The surface that the binder covered on its target, a HicB family antitoxin of a type II toxin-antitoxin system, comprised a short strand, the loop leading into it and one face of a neighbouring helix. The binder was a nanobody (VHH) of 121 residues. All structures and binding effects described here came from computation rather than measurement.

Target sequence: MDILKYKDYEGTAEIDMKRAICRGKILFINDLVTYEAQTPAELQAAFNAAVDDYLQTCKSLGRQPQKSLKGQFNVRMPPALHKAAAVRAAEENASLNDVVVRAVDAFLSVPAPQKSRQRAA

Starting binder: QVQLQESGGGLVQPGGSLRLSCAASGRTSSTSGLSWFRQAPGKEREFVAVAKWSSGSFFYADSVQGRFTVSRDDAKNTVYLQMNSLKPEDTAVYYCAIDRDTDEDDDEWYWGQGTQVTVSA

In silico complex, binder last:
Amino acid sequence: MDILKYKDYEGTAEIDMKRAICRGKILFINDLVTYEAQTPAELQAAFNAAVDDYLQTCKSLGRQPQKSLKGQFNVRMPPALHKAAAVRAAEENASLNDVVVRAVDAFLSVPAPQKSRQRAA
Amino acid sequence: QVQLQESGGGLVQPGGSLRLSCAASGRTSSTSGLSWFRQAPGKEREFVAVAKWSSGSFFYADSVQGRFTVSRDDAKNTVYLQMNSLKPEDTAVYYCAIDRDTDEDDDEWYWGQGTQVTVSA
């Protein structure tokens, strides 16, 4: 999935084959902000304009623009993996949280695959 | 001077649908979009959705996303709010509004007269 970036916001970039257009939405906010364009090049401009319009609308409403990622979330994992992580934390006199943070950091240090086939369910 | 006329309110059962209309007349060239707000009895007026002219984007409050859809008919200078899966908490006077396209004071809105929507069994 391609991610558009502008002014600390991220957005999706998708092709709607049925309508023959490009479309997306702003990520990581609870509000829903959508945008569309005819071409991928125009979609970047549409995303930038949608972010600017979102910020202006929040200003007009007298509210703060949303940022949804606070560094806290729930994780579900297979029981065997959970146990292994907890044992490792105990061996290092560290928290399970520390183990998870280090693991995610290590994973993100590896560049993403060039042709990612992962699609969010 | 701009004039806004809402219509389409009424009484509907939970799970039902209504479509509101907002016809704009007069000078609207200085506006960035047409918004919908609502005010429930004893509560503050709250933002519902906006259709932006400049970016062609749509912005929905999270309380209505997935249930409400905004659309435009530019030939009639009319914006619609399609409300589906209505709930009792959607009961309110619905207003359309146009934000002045200025950066001085975001409290300067042009408001319609409002249309009552009542959702009750």
């Amino acid at each position: 999935m391609d991610i558009l970036k502008y002014k600390d916001y991220e957005g999706t970039a998708e092709i709607d084959m049925k309508r023959a257009i490009c479309r997306g939405k702003i990520l990581f906010i609870n509000d829903l902000v959508t945008y569309e364009a005819q071409t991928p090049a125009e979609l970047q401009a549409a995303f930038n304009a949608a972010v600017d319009d979102y910020l202006q609308t929040c200003k007009s409403l007298g509210r703060q623009p949303q940022k949804s990622l606070k560094g806290q979330f729930n994780v579900r994992m297979p029981p065997a993996l959970h146990k292994a992580a907890a044992v490792r934390a105990a061996e290092e006199n560290a928290s399970l949280n520390d183990v998870v943070v280090r693991a995610v950091d290590a994973f993100l240090s590896v560049p993403a695959p060039q042709k990612s086939r992962q699609r969010a369910a | 001077q701009v004039q806004l006329q809402e219509s389409g309110g009424g009484l509907v059962q939970p799970g039902g649908s209504l479509r509101l209309s907002c016809a704009a007349s007069g000078r609207t060239s200085s506006t960035s979009g047409l918004s919908w707000f609502r005010q429930a009895p004893g509560k503050e007026r709250e933002f519902v959705a906006v259709a932006k002219w400049s970016s062609g984007s749509f912005f929905y409050a999270d309380s209505v996303q997935g249930r409400f859809t905004v659309s435009r008919d530019d030939a009639k200078n009319t914006v619609y709010l399609q409300m589906n899966s209505l709930k009792p908490e959607d009961t309110a006077v619905y207003y359309c509004a146009i934000d002045r396209d200025t950066d001085e004071d975001d409290d300067e809105w042009y408001w319609g007269q409002g249309t009552q929507v009542t959702v009750s069994a």

Residues were numbered sequentially along each chain, without an antibody numbering scheme. In the starting complex, the binder's CDR2 loop met the target helix between Ala49 and Thr57, while binder Phe58 and Tyr60 paired with the backbone of the target strand. Framework residues Phe37 and Phe47 lay against target Leu61, and CDR3 reached target Ser60. Each mutant was built on, and compared with, the best design so far, termed the template.

## Mutant 1: Asp106Glu

Asp106Glu lengthened an acidic CDR3 side chain that grazed target Lys59 and Ser60. The model indicated that the swap left the interface about as strong, and the template was unchanged. Glu106 brushed only target Lys59, so the same charge with a longer reach apparently offered little at this margin.

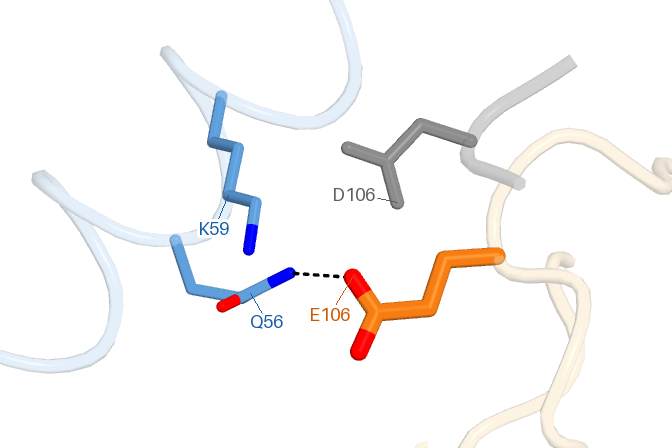
Asp106Glu, with the old binder laid onto the new pose, showing the old side chain in gray, the new one in orange and target Gln56 and Lys59 in blue. Dashes in these pictures mark polar contacts in a single prediction; the description keeps to bonds found in a majority of the models.

## Mutant 2: Asp106Ser

Asp106Ser removed the charge from the same residue beside target Lys59 and Ser60. Predicted binding was preserved, and the swap was not adopted. Ser106 made no lasting contact, which suggested that any attraction between the aspartate and the target lysine had been unimportant.

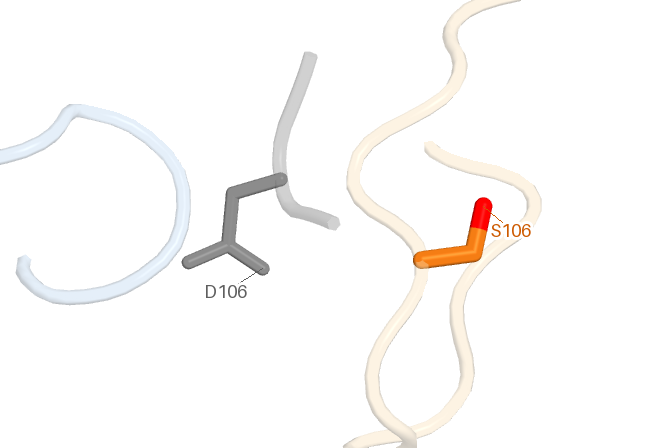
Asp106Ser, with the old binder laid onto the new pose and no target residue near enough to draw.

## Mutant 3: Phe59Glu

Phe59Glu replaced a CDR2 ring that rested against target Asp31, Val33, Tyr54 and Thr57. Following this swap, the binder was predicted to bind more weakly, and the template stood. The mutant could not be placed reliably on the target. A carboxylate probably suited this site poorly, being costly to bury and close to the like charge of target Asp31.

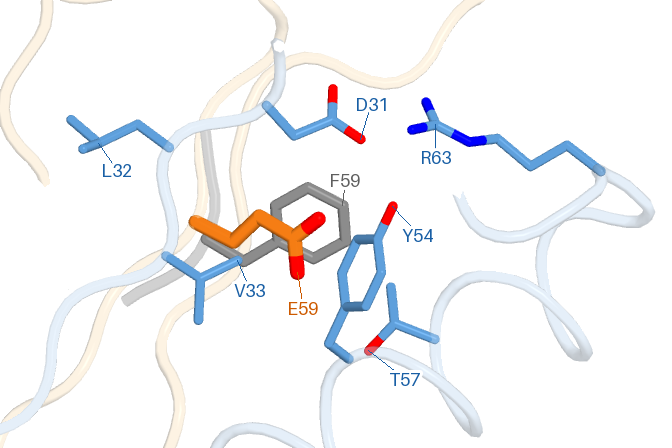
Phe59Glu laid onto the template's pose, among target Asp31, Leu32, Val33, Tyr54, Thr57 and Arg63.

## Mutant 4: Ser57Ile

Ser57Ile put a branched hydrocarbon in place of a CDR2 serine that touched target Ala50. With it applied, computed binding was maintained, and the template was retained. The pose shifted, bringing Ile57 against target Val33, Asp53 and Tyr54. Backbone pairing with target Thr34 passed from binder Phe58 to Gly56, binder Lys52 exchanged packing on target Asp53 for a salt bridge, and binder Ser55 left target Ala49. These gains and losses may have cancelled.

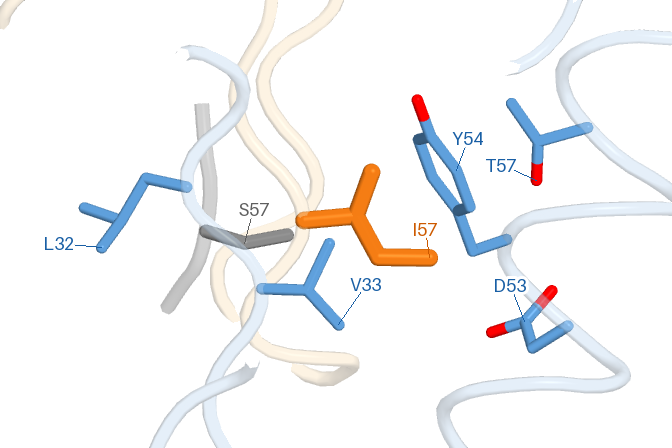
Ser57Ile, with the old binder laid onto the new pose, beside target Leu32, Val33, Asp53, Tyr54 and Thr57.

## Mutant 5: Asp103Thr

Asp103Thr neutralised a CDR3 residue that had no persistent contact with the target. In predicted binding, the mutant was on par with the template and did not replace it. Thr103 likewise found no partner, consistent with a position outside the interface.

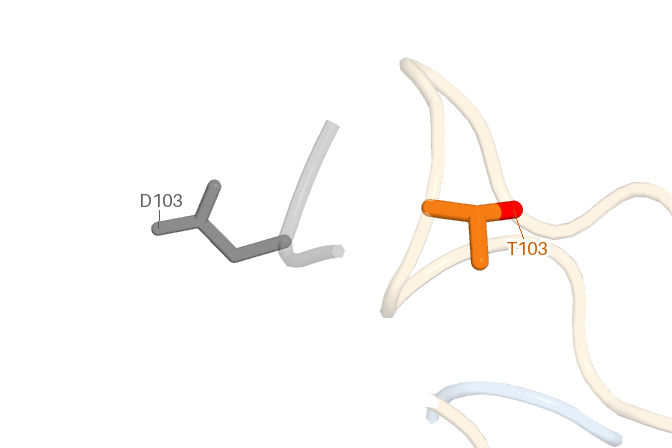
Asp103Thr, with the old binder laid onto the new pose and no target residue within drawing range.

## Mutant 6: Asp105Gly

Asp105Gly removed another acidic CDR3 side chain that lacked a stable target contact. According to the model, the swap strengthened the interface, and the mutant became the template. Gly105 made no regular contact either, although framework Asp62 gained a backbone hydrogen bond to target Asp31. Glycine may have relaxed the loop, but the contacts did not directly explain the gain.

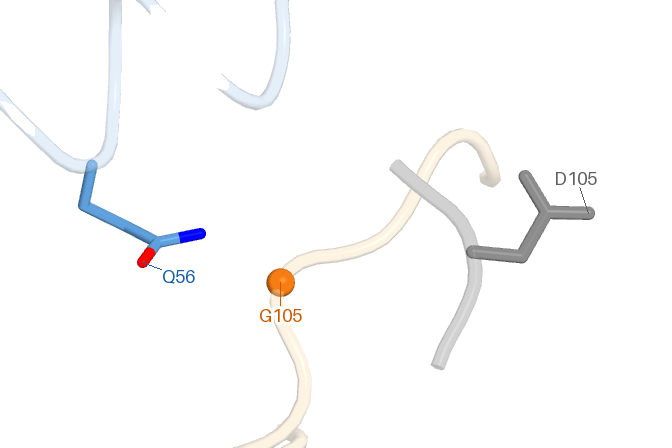
Asp105Gly, with the old binder laid onto the new pose, near target Gln56.

## Mutant 7: Phe58Gln and Trp109Thr

Phe58Gln altered the CDR2 residue whose backbone paired with target Thr34, while Trp109Thr removed a CDR3 ring that lay on target Ser60. Predicted binding under these swaps was impaired, and neither was kept. No dependable pose emerged. Lost tryptophan packing or a less stable paired strand could have been responsible, but the effects were not separated.

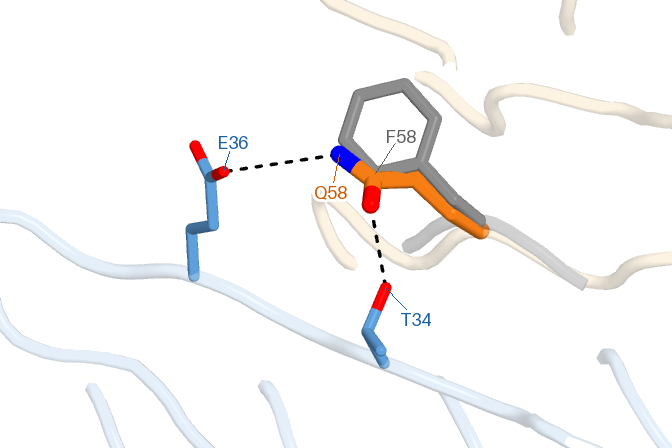
Phe58Gln beside target Thr34 and Glu36.

## Mutant 8: Phe58Leu

Phe58Leu alone placed a smaller, aliphatic side chain on the residue paired with target Thr34. Following the swap, the binder was expected to bind more strongly, and Leu58 entered the template. The backbone hydrogen bond persisted and no new contact appeared. Leucine perhaps fitted more easily beside the target strand, although the contacts left the reason open.

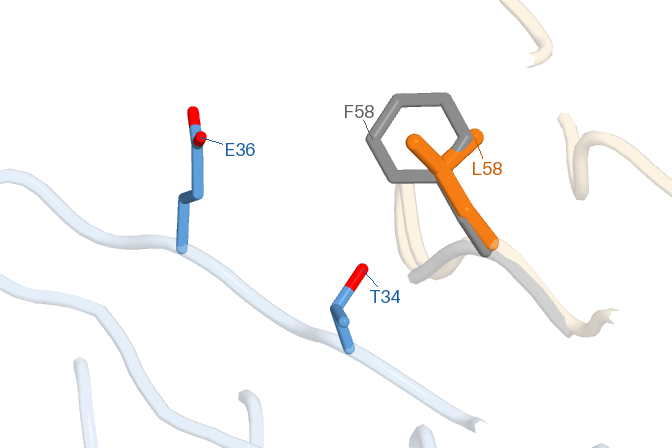
Phe58Leu beside target Thr34 and Glu36.

## Mutant 9: Ser54Tyr and Phe59Gly

Ser54Tyr enlarged a CDR2 residue that now only skimmed target Asp53, and Phe59Gly deleted the ring lying on target Asp31, Val33, Tyr54 and Thr57. With both applied, modelled binding was greatly reduced, and they were discarded. The complex had no trustworthy pose. Loss of the ring was a plausible cause, given Phe59Glu, but the bulky tyrosine may have contributed.

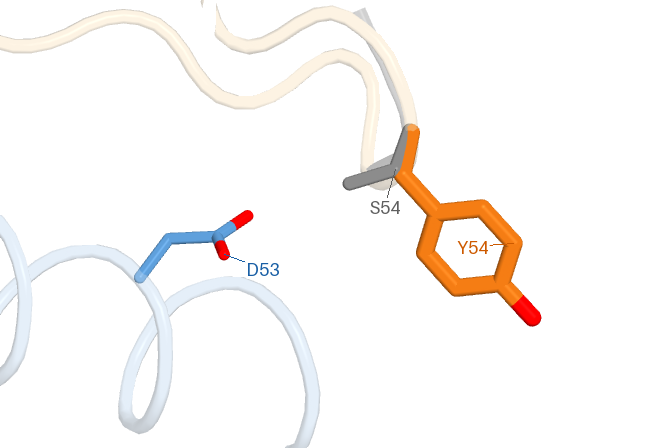
Ser54Tyr laid onto the template's pose, beside target Asp53.

## Mutant 10: Ser55Thr and Ser57Thr

Ser55Thr and Ser57Thr each added a methyl group in CDR2. Binder Ser55 had touched target Ala49 and hydrogen-bonded to Asp53, while binder Ser57 had rested on target Ala50. In predicted binding, the mutant was superior to the template and succeeded it.

Both threonines kept their alanine contacts, and both packed against and hydrogen-bonded to target Asp53. Binder Phe59 also reached target Cys58. Threonine probably filled more space along the helix while retaining a hydroxyl for the carboxylate, though neither swap could be credited alone.

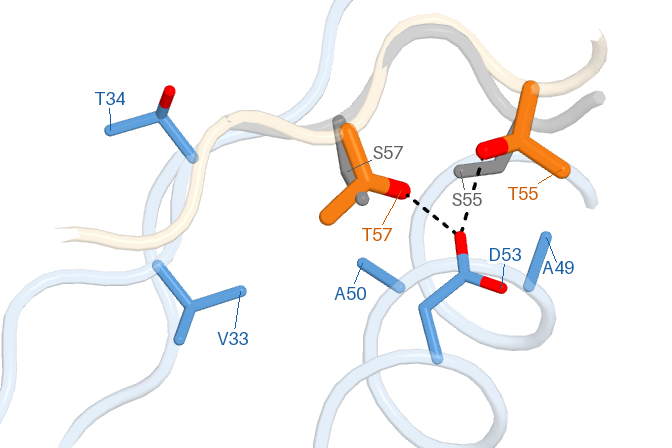
Ser55Thr and Ser57Thr with target Val33, Thr34, Ala49, Ala50 and Asp53.

## Mutant 11: Gly56Pro

Gly56Pro replaced the glycine between these threonines, which lightly touched target Thr34. The model indicated a weakened interface, so glycine stayed. Pro56 met target Glu36, and binder Trp109 gained packing on target Ser60 and Leu61. However, binder Thr55 lost its packing on target Ala49 and Asp53, and binder Phe59 left target Cys58. Proline's restricted backbone may have strained the CDR2 turn.

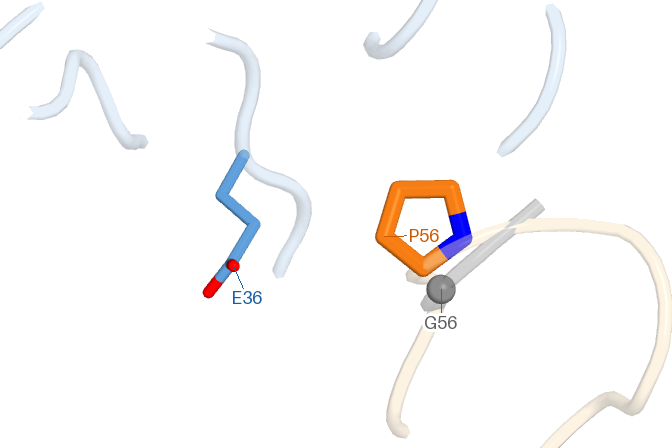
Gly56Pro beside target Glu36.

## Mutant 12: Phe59Asp and Asp101Asn

Phe59Asp replaced the ring contacting target Asp31, Val33, Tyr54, Thr57 and Cys58, while Asp101Asn changed a CDR3 residue with no settled contact. Computed binding was severely impaired, and the pair was dropped. No pose could be assigned with confidence. Although Asp101Asn was not tested alone, the result agreed with the earlier signs that this patch favoured a large nonpolar side chain.

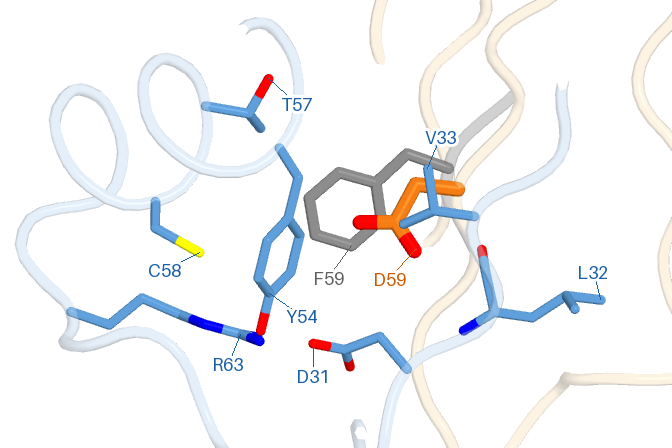
Phe59Asp laid onto the template's pose, among target Asp31, Leu32, Val33, Tyr54, Thr57, Cys58 and Arg63.

## Mutant 13: Lys52Arg

Lys52Arg exchanged the basic CDR2 residue that lay along target Asp53 and hydrogen-bonded to target Thr57. Afterwards, the binder was predicted to bind more weakly, and lysine was retained. Arg52 made the same contacts, but packing was lost between binder Thr55 and target Asp53, and between binder Phe59 and target Cys58. The broader guanidinium group possibly disturbed the seating of the loop.

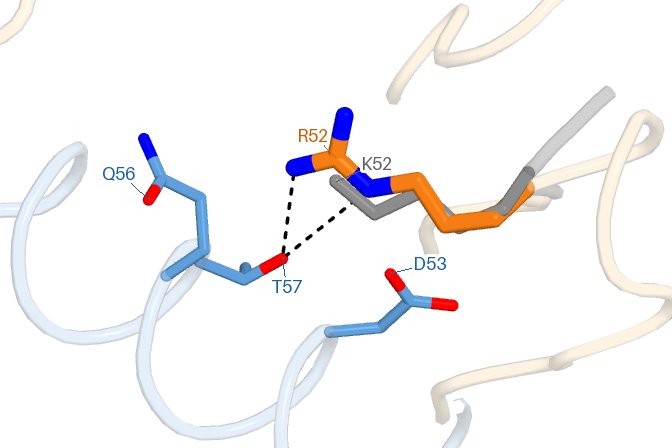
Lys52Arg with target Asp53, Gln56 and Thr57.

## Mutant 14: Thr57Asn

Thr57Asn substituted an amide for the binder threonine that packed against target Ala50 and Asp53 and hydrogen-bonded to the latter. With this swap applied, expected binding was sharply reduced, and the template stood. The mutant's placement was uncertain. Since serine, threonine and isoleucine had all been accommodated, the polar amide was a likelier difficulty than size alone.

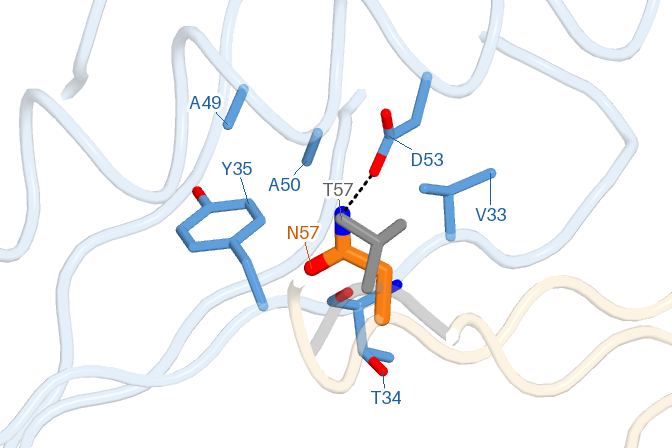
Binder Thr57Asn among target Val33, Thr34, Tyr35, Ala49, Ala50 and Asp53.

## Mutant 15: Gly56Arg and Leu58Lys

Gly56Arg and Leu58Lys added positive charges near target Thr34, which the glycine had grazed and the leucine had bonded through its backbone. In modelled binding, the mutant was level with the template and was not adopted. Lys58 kept the backbone bond. Arg56 packed against target Glu36 and formed a salt bridge with it, but also approached target Arg19. Binder Trp109 gained contact with target Ser60, while binder Thr55 lost packing on target Ala49 and Asp53. Repulsion and lost packing may have offset the salt bridge.

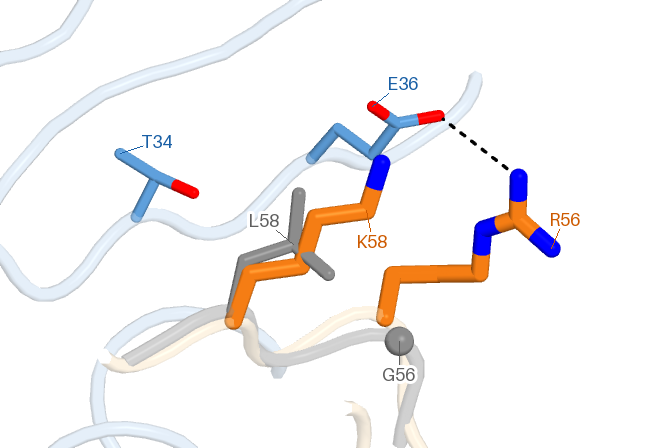
Gly56Arg and Leu58Lys beside target Thr34 and Glu36.

## Mutant 16: Leu58Thr and Asp101Ile

Leu58Thr shortened the residue paired with target Thr34, and Asp101Ile made a CDR3 position without regular target contact hydrophobic. The model showed a much weaker interface, and neither swap was carried forward. Without a reliable pose, the loss could not be traced to either the paired strand or CDR3.

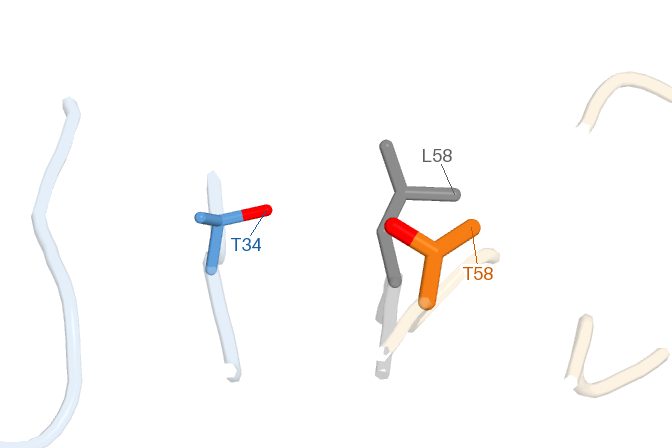
Leu58Thr beside target Thr34.

## Mutant 17: Lys52Thr

Lys52Thr put a short, neutral side chain in place of the lysine that reached target Asp53 and Thr57. Predicted binding under this swap was greatly impaired, so the template was unchanged. No convincing pose was obtained. Threonine presumably lacked the reach and charge for this site, and the arginine result suggested that lysine's slender shape also mattered.

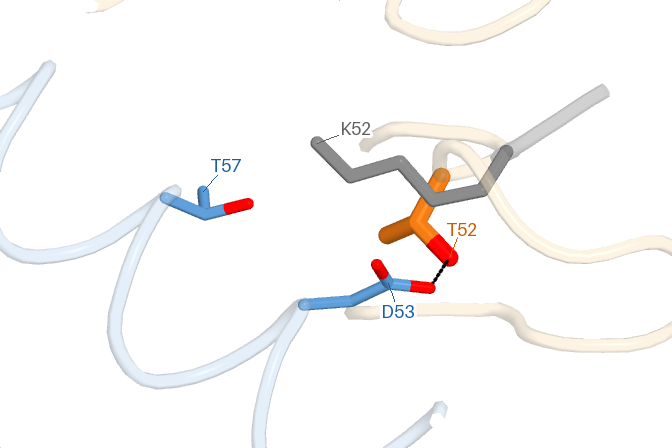
Lys52Thr with target Asp53 and Thr57.

## Mutant 18: Thr31Arg

Thr31Arg introduced a long, basic side chain at a CDR1 position with no sustained target contact. Following the swap, the binder was computed to bind about as strongly as before, and the template was kept. Arg31 found no steady partner, probably because it lay outside the interface. Binder Phe47 gained contact with target Thr57, while binder Phe59 lost target Cys58.

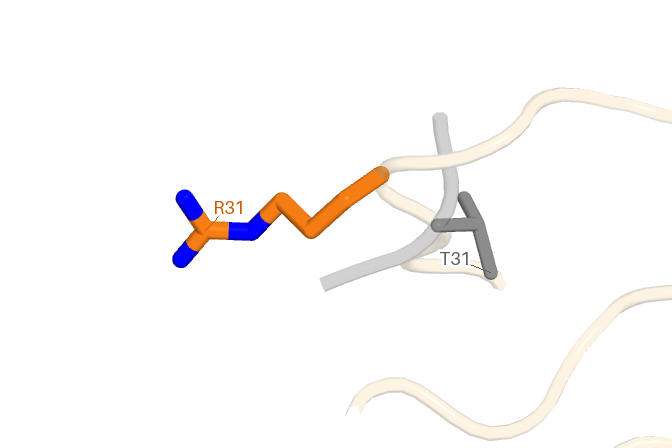
Thr31Arg, with no target residue close enough to show.

## The resulting design and the target's preferences

The best design overall was mutant 10, which carried Ser55Thr, Ser57Thr, Phe58Leu and Asp105Gly. Its predicted binding was far better than that of the starting binder, and its interface was modelled with moderate confidence.

Final binder: QVQLQESGGGLVQPGGSLRLSCAASGRTSSTSGLSWFRQAPGKEREFVAVAKWSTGTLFYADSVQGRFTVSRDDAKNTVYLQMNSLKPEDTAVYYCAIDRDTDEGDDEWYWGQGTQVTVSA

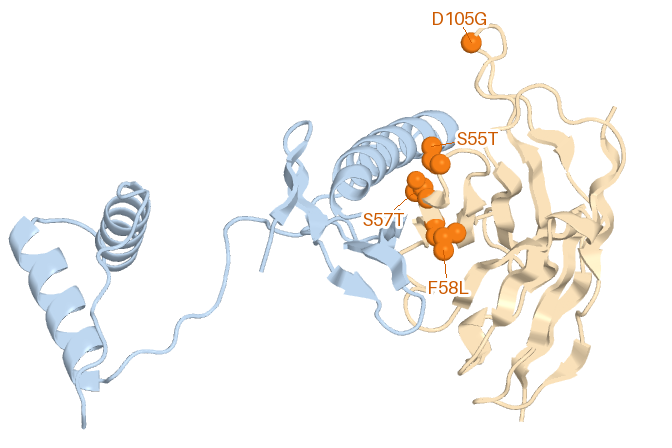
The whole final complex, with the target in pale blue, the binder in pale orange and the side chains that differ from the start as orange spheres.

The predictions favoured an interface centred on the binder's CDR2. Phenylalanine at position 59 bridged the target's strand and helix, and lysine at 52 suited target Asp53 and Thr57 better than arginine or threonine did. Threonines at 55 and 57, introduced together, combined compact packing on the helix with hydrogen bonds to target Asp53. Binder positions 58 and 60 paired with the target strand through their backbones, with leucine preferred to phenylalanine at 58. The framework contacts of Phe37, Phe47, Tyr60, Asp62 and Gln65, and the bond from CDR3 Asp99 to target Ser60, completed the interface, although these residues were never varied.

The predictions disfavoured acidic or very small replacements at binder position 59, proline at 56 and asparagine at 57. Swaps at the peripheral positions 31, 103 and 106 made little difference, whereas glycine at 105 helped without a steady contact of its own. Overall, the modelled target favoured an aromatic anchor, a slender positive side chain and small hydroxyl-bearing residues around its Asp53, all held beside a paired strand.